# Substitutions in a minibinder designed against a YCII-related domain-containing protein

The target was a YCII-related domain-containing protein from Actinomycetaceae.

Target sequence: MSTFAVIYTYDPAQTALTTEVRPRHREFLKMLFDKGALKASGPMAGGRALIVVDAESENKARELLADDPFNKAGVLANVEIAEWTVIYGPWA

Starting binder sequence: NVLAELIEILEKYIDADDAAPAFEAIDEFFQELAKKVSDEEYRQVWREFINQYPDFVEKEEEYFGN

Backbone model:
């Protein structure tokens, strides 16, 4: 089990659809948070968001987020995933 | 009906000094709606809401950021 930092970059041409879908996205993340898989999430400057999850591998982290309504709606221009070693943090 | 409930939420906060509670309450409303109704019903309610508040997308982007 490792921690992964996931960075979404929103497609600025899809702002209306992103706004429509955001409540579904937040409900999805809340479910992952309640299960303990999601550790943190929130918007980042530059039309991005940070999502921190625990998963067995990068592929499993990608699978965990595959059902995210943002991914299904096609509003993300890019998704970066990297294993992150947490040195300081409330979940460290 | 569903739209009437949503407008009551907006009217409760629309004259407040801070619009943050209105945006958070609307977000929570649609989160709960997504649990209860089909995707088709959700999109119908969303379209009706946006038809009444056409600049909501711009204002929400200013409040939450992307």

All structures and binding effects described here were predicted by computation, not measured experimentally.

## 1. Asp39→Arg, Val57→Met, Glu60→Lys and Asn66→Phe

Binder Asp39 formed a salt bridge with target Arg24, and Val57 lay against target Thr15, Ala16 and Thr19. Binder Glu60 engaged target Thr19 and Arg22, while Asn66 had no stable partner. The variant was predicted to impair binding relative to the starting design, which remained the reference. No reliable pose emerged, possibly because positive charges replaced acids that had paired with target arginines.

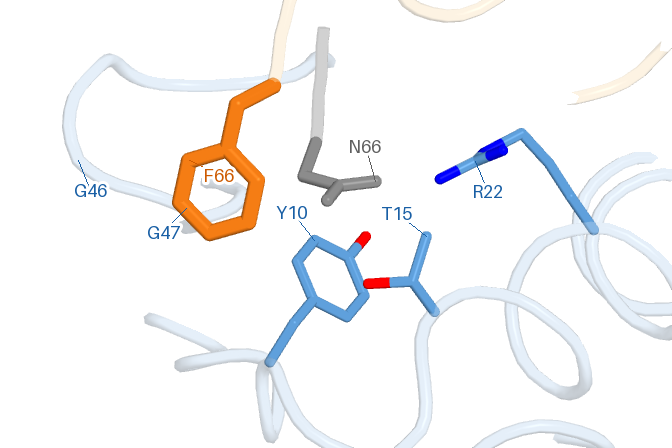
Asn66→Phe overlaid on the earlier pose near target Tyr10, Thr15 and Arg22, with the old side chain gray, the new one orange and target residues blue. Throughout, dashed lines are the polar contacts of just the one model drawn; the text counts only contacts that most of the models share.

## 2. Glu24→Lys, Trp46→Phe, Ile50→Ala and Phe64→Leu

Binder Trp46 rested on target Thr19 and Glu20, and Phe64 on target Arg26. Binder Glu24 only grazed that arginine, and Ile50 made no lasting contact. The set was predicted to be deleterious and was discarded. Its placement was uncertain, but shrinking the aromatic side chains may have removed useful packing.

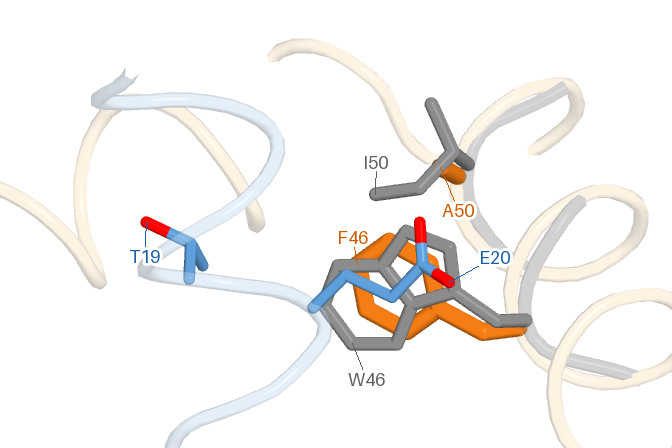
Trp46→Phe and Ile50→Ala overlaid on the earlier pose, with target Thr19 and Glu20.

## 3. Glu24→Asp, Tyr42→Glu, Gly65→Asp and Asn66→Phe

Of these binder residues, only Tyr42 was substantially engaged, hydrogen-bonding to the backbone of target Glu20 and leaning on target Arg24. These substitutions were predicted to impair binding and were not kept. The complex could not be modelled reliably; glutamate plausibly lacked tyrosine's reach and flat packing surface.

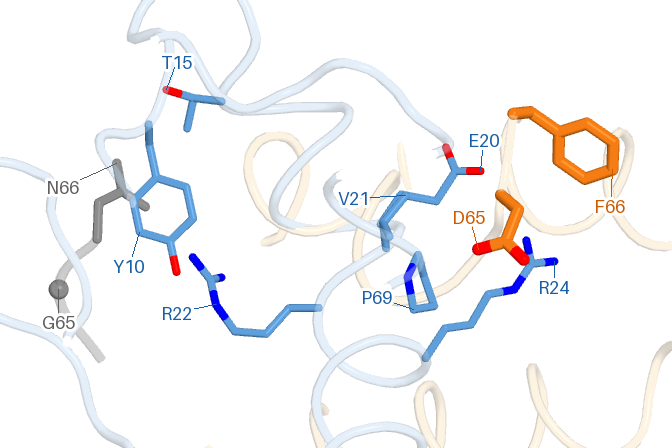
Asn66→Phe and Gly65→Asp overlaid on the earlier pose, with target residues including Tyr10, Thr15 and Arg22.

## 4. Gln31→Asp and Glu60→Tyr

Binder Gln31 contacted target Pro23, Arg26 and Glu27, while binder Glu60 hydrogen-bonded to target Thr19 and paired with target Arg22. The pair was predicted to be deleterious, so the reference stood. No dependable pose was found. Aspartate may have been repelled by target Glu27, and tyrosine could not preserve the salt bridge.

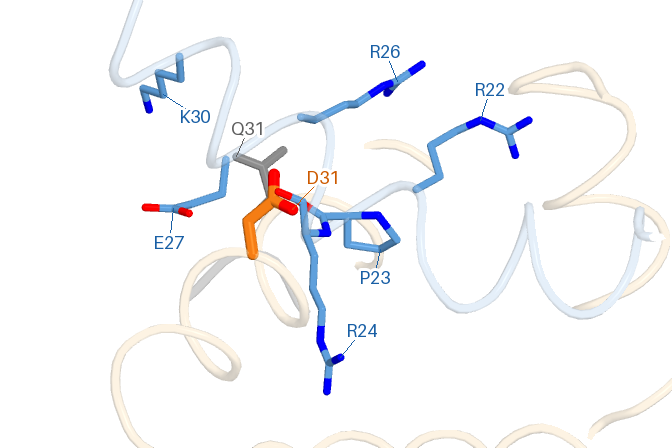
Gln31→Asp overlaid on the earlier pose, with target residues including Pro23, Arg26 and Glu27.

## 5. Glu24→Gln, Ala34→Gly and Arg43→Phe

Binder Glu24 was peripheral, Ala34 sat against target Arg24, and Arg43 placed a like charge near that same arginine. This variant was predicted to impair binding and was set aside. Its pose was unresolved, though glycine's missing methyl group and poor helix propensity might have outweighed any relief of repulsion.

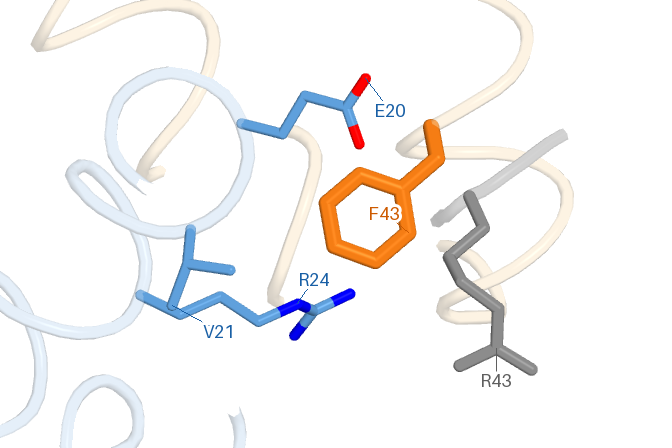
Arg43→Phe with target Glu20, Val21 and Arg24.

## 6. Asp27→Glu

Asp27, in the binder's second helix, packed against target Arg26 and formed a salt bridge with it. Lengthening it was predicted to improve binding, and the variant became the reference. The glutamate kept both interactions, while binder Gln31 lost its packing on target Pro23 and binder Glu60 its packing on target Thr19. The contacts did not explain the gain, although glutamate generally suits helices better than aspartate.

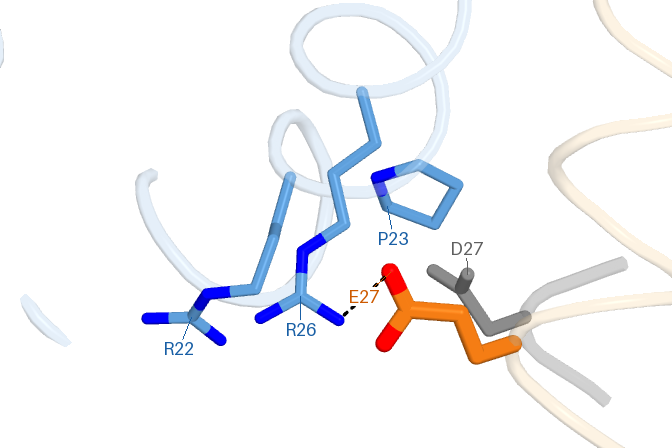
Asp27→Glu with target Arg22, Pro23 and Arg26.

## 7. Glu27→Tyr, Gln31→Asn, Tyr42→Ser and Asn66→Ser

Binder Glu27 paired with target Arg26, Gln31 hydrogen-bonded to target Glu27, and Tyr42 spanned target Glu20 and Arg24. Binder Asn66 brushed target Gly46 and Gly47. The combination was predicted to be strongly deleterious and was dropped. No credible pose remained, perhaps because the shorter side chains at binder positions 31 and 42 could not reach their partners.

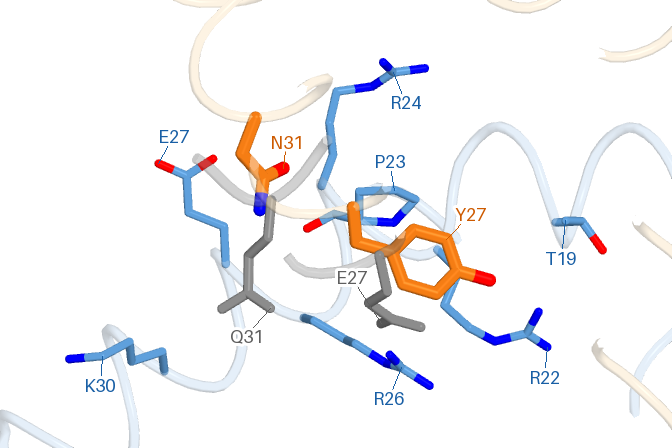
Gln31→Asn and Glu27→Tyr, with target residues including Pro23, Arg26 and Glu27.

## 8. Gln31→Met and Lys35→Arg

Binder Gln31 and Lys35 both contacted target Glu27, with Gln31 also lying against target Arg26. The substitutions were predicted to be beneficial and entered the reference. Binder Met31 packed on target Pro23 and Arg26, and binder Arg35 added a salt bridge to target Glu27. This division of labour probably suited a helix presenting a nonpolar proline ring near an acid, though neither substitution was tested alone.

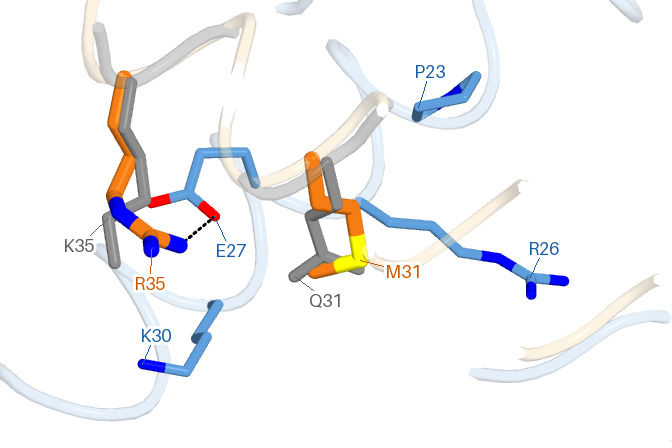
Gln31→Met and Lys35→Arg with target Pro23, Arg26, Glu27 and Lys30.

## 9. Met31→Ile and Ala34→Phe

Binder Met31 covered target Pro23 and Arg26, and Ala34 abutted target Arg24. The variant was predicted to impair binding severely, leaving the reference unchanged. It could not be placed with confidence. Phenylalanine may have crowded a close approach, and branched isoleucine may have fitted less readily than flexible methionine.

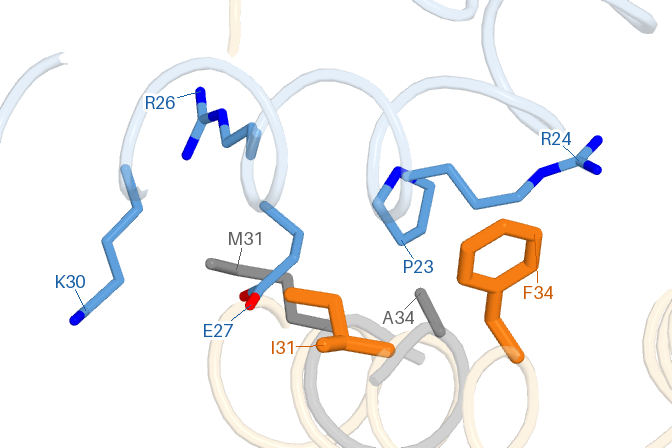
Met31→Ile and Ala34→Phe, with target residues including Pro23, Arg24 and Arg26.

## 10. Arg43→His, Arg47→Gln and Ile50→Ala

In the binder's third helix, Arg43 lay near target Arg24, while Arg47 and Ile50 had no consistent target partners. Together the substitutions were predicted to improve binding, and all were carried forward. Binder His43 and Gln47 both hydrogen-bonded to target Glu20, and Ala50 stayed out of contact. Binder Glu27 gained packing on target Arg22 and Pro23, whereas binder Phe56 and Val57 lost contacts around target Thr15 to Thr19. Neutral donors probably satisfied the target's acid without repelling its neighbouring arginine.

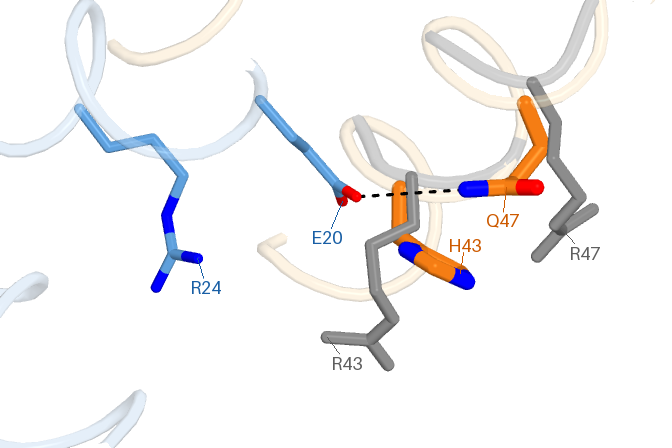
Arg43→His and Arg47→Gln with target Glu20 and Arg24.

## 11. Glu27→Arg, Phe30→Arg and Arg35→Ser

Binder Glu27 and Arg35 formed salt bridges with target Arg26 and Glu27, respectively, and binder Phe30 rested on target Pro23. This set was predicted to be highly deleterious and was rejected. No trustworthy pose resulted. The new arginines would probably have faced the target's own, while serine could not maintain an ion pair.

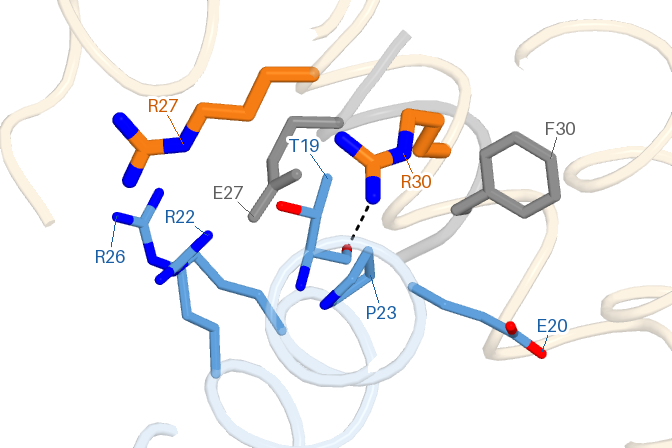
Glu27→Arg and Phe30→Arg, with target residues including Arg22, Pro23 and Arg26.

## 12. Leu6→Ala, Ile7→Glu, Glu27→Phe and Asn66→Gln

Binder Leu6 and Ile7 made no steady target contact, and Asn66 skimmed target Pro43. Binder Glu27 lay across target Arg22, Pro23 and Arg26, forming a salt bridge with the last. The variant was predicted to be beneficial and replaced the reference. Binder Phe27 kept the packing without the salt bridge, and binder His43 gained packing on target Glu20; the other new residues remained peripheral. An aromatic ring may have suited the proline and flanking arginines, although its contribution was not isolated.

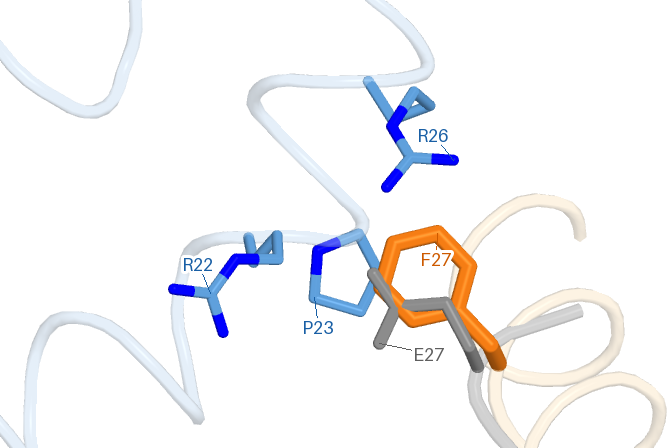
Glu27→Phe with target Arg22, Pro23 and Arg26.

## 13. Phe27→Trp, Arg35→Gly and Gly65→Asp

Binder Phe27 covered target Arg22, Pro23 and Arg26, Arg35 paired with target Glu27, and Gly65 just reached target Arg22. The substitutions were predicted to impair binding greatly and were not retained. Binder Trp27 packed only on target Arg26, while Gly35 and Asp65 merely grazed the target. Poorer ring fit and the lost salt bridge were both plausible causes.

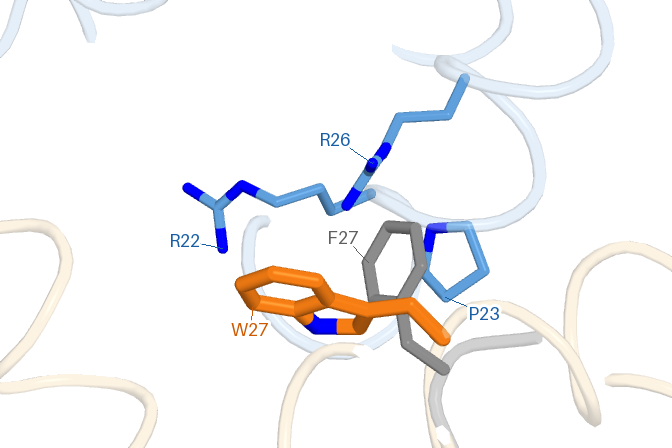
Phe27→Trp with target Arg22, Pro23 and Arg26.

## 14. His43→Asn

Binder His43 both hydrogen-bonded to and packed against target Glu20. This single substitution was predicted to be strongly deleterious, so histidine stayed. Asparagine made only glancing contact with target Glu20 and Arg24, and binder Asp39 lost its packing on the latter. Polarity alone was apparently insufficient without histidine's reach and ring surface.

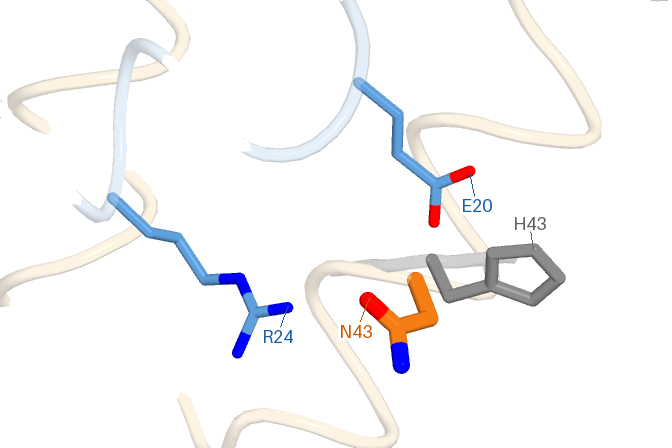
His43→Asn with target Glu20 and Arg24.

## 15. Glu60→Met and Glu61→Gly

In the binder's fourth helix, Glu60 no longer held a steady target contact, while Glu61 lay against target Thr15 and Thr19. The pair was predicted to improve binding and was adopted. Binder Met60 remained unengaged, and Gly61 only brushed target Thr19 and Arg22. No new interaction accounted for the gain, though removing charge from this edge may have helped.

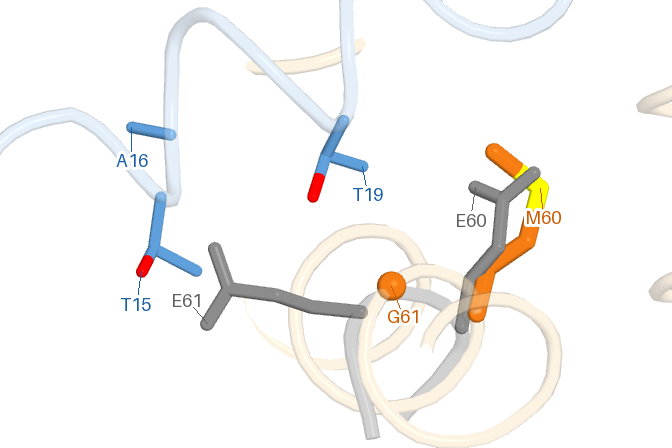
Glu61→Gly and Glu60→Met with target Thr15, Ala16 and Thr19.

## 16. Phe27→Met, Asp39→Gly and Phe64→Met

Binder Phe27 spanned target Arg22 to Arg26, Asp39 paired with target Arg24, and Phe64 leaned on target Arg22. The variant was predicted to impair binding markedly and was abandoned. In a shifted pose, binder Met27 lost target Arg26, Met64 gained it, and Gly39 had no stable contact. Binder Tyr42 and His43 also stopped packing on target Glu20, suggesting that the lost salt bridge or aromatic rings had helped position the binder.

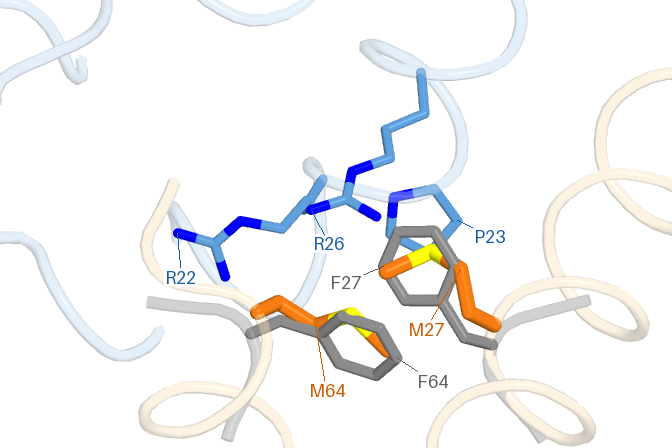
Phe27→Met and Phe64→Met with target Arg22, Pro23 and Arg26.

## 17. Phe30→Trp, Met31→Trp and Gly61→Trp

Binder Phe30 and Met31 shared target Pro23, with Met31 extending to target Arg26; Gly61 scarcely met the target. The tryptophans were predicted to be highly deleterious, and the reference was kept. Binder Trp30 lost steady contact, Trp31 retained only the proline, and Trp61 reached target Thr15 and Thr18. Packing on target Arg24 diminished and the salt bridge to target Glu27 disappeared, as though added bulk had pushed the helices apart.

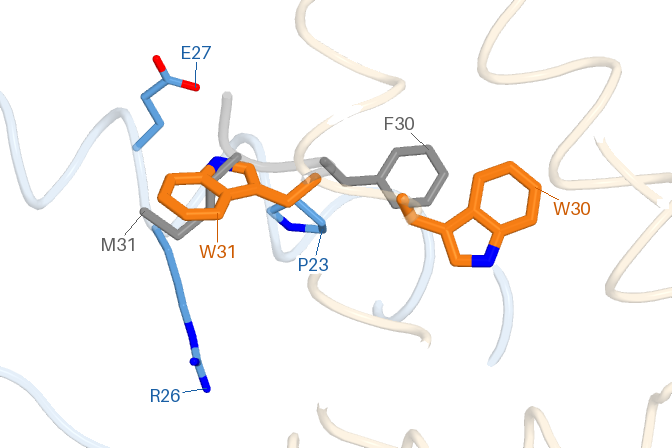
Met31→Trp and Phe30→Trp with target Pro23, Arg26 and Glu27.

## 18. Phe30→Met, Met31→Arg and Tyr42→Leu

Binder Phe30 and Met31 enclosed target Pro23, while Tyr42 bonded to the backbone of target Glu20. This variant was predicted to impair binding substantially and was not adopted. The pose moved: binder Met30 only grazed the proline, Leu42 disengaged, and Gln47 lost its hydrogen bond to target Glu20. A salt bridge from binder Arg31 to target Glu27 and new contacts with target Ala16 and Thr19 apparently could not compensate.

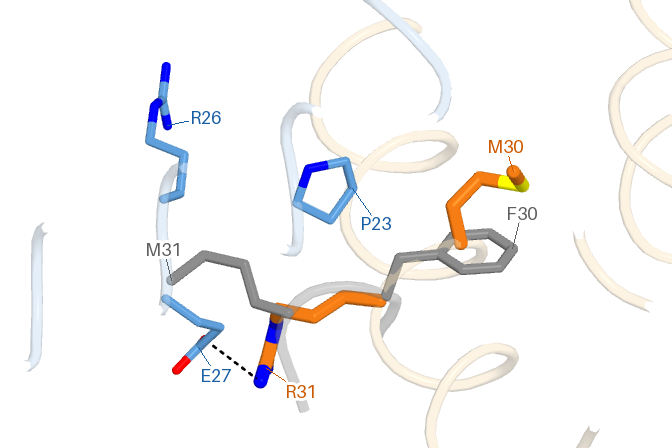
Met31→Arg and Phe30→Met with target Pro23, Arg26 and Glu27.

## The best design and the target's preferences

Variant 15, which accumulated the substitutions of variants 6, 8, 10 and 12 (with phenylalanine superseding glutamate at binder position 27), was the best design. It had a confidently modelled interface and was predicted to bind far better than the starting design.

Final binder sequence: NVLAEAEEILEKYIDADDAAPAFEAIFEFFMELARKVSDEEYHQVWQEFANQYPDFVEKMGEYFGQ

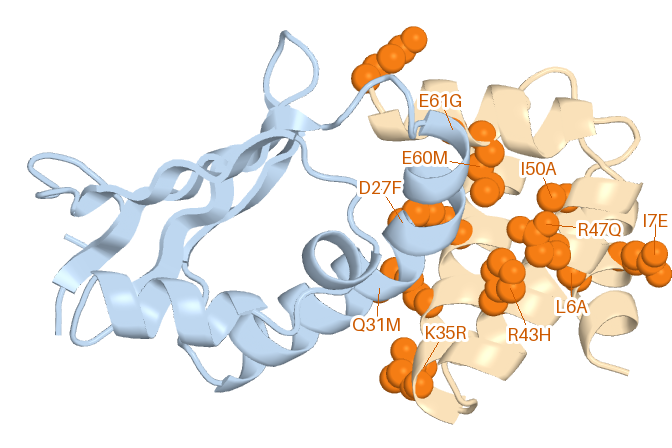
The final complex, with the target pale blue, the binder pale orange and side chains differing from the start as orange spheres.

The predictions favored a binder fitted to the target's helical surface from Thr19 to Glu27. Target Arg22, Pro23 and Arg26 were best covered by the binder's phenylalanines at 27, 30 and 64 and a flexible methionine at 31. Target Thr19 and Glu20 were met by binder Trp46, and Glu20 also by hydrogen bonds from binder Tyr42, His43 and Gln47, with histidine the preference most directly tested. Complementary charges flanked this core: binder Asp39 against target Arg24, beside a small Ala34, and binder Arg35 against target Glu27.

The predictions disfavored positive charges facing the target's arginines, oversized residues at binder positions 27, 30, 31 and 34, and the loss of binder Tyr42, His43 or the flanking salt bridges. Apart from His43, these cautions rested on combined substitutions and were less certain for any one position.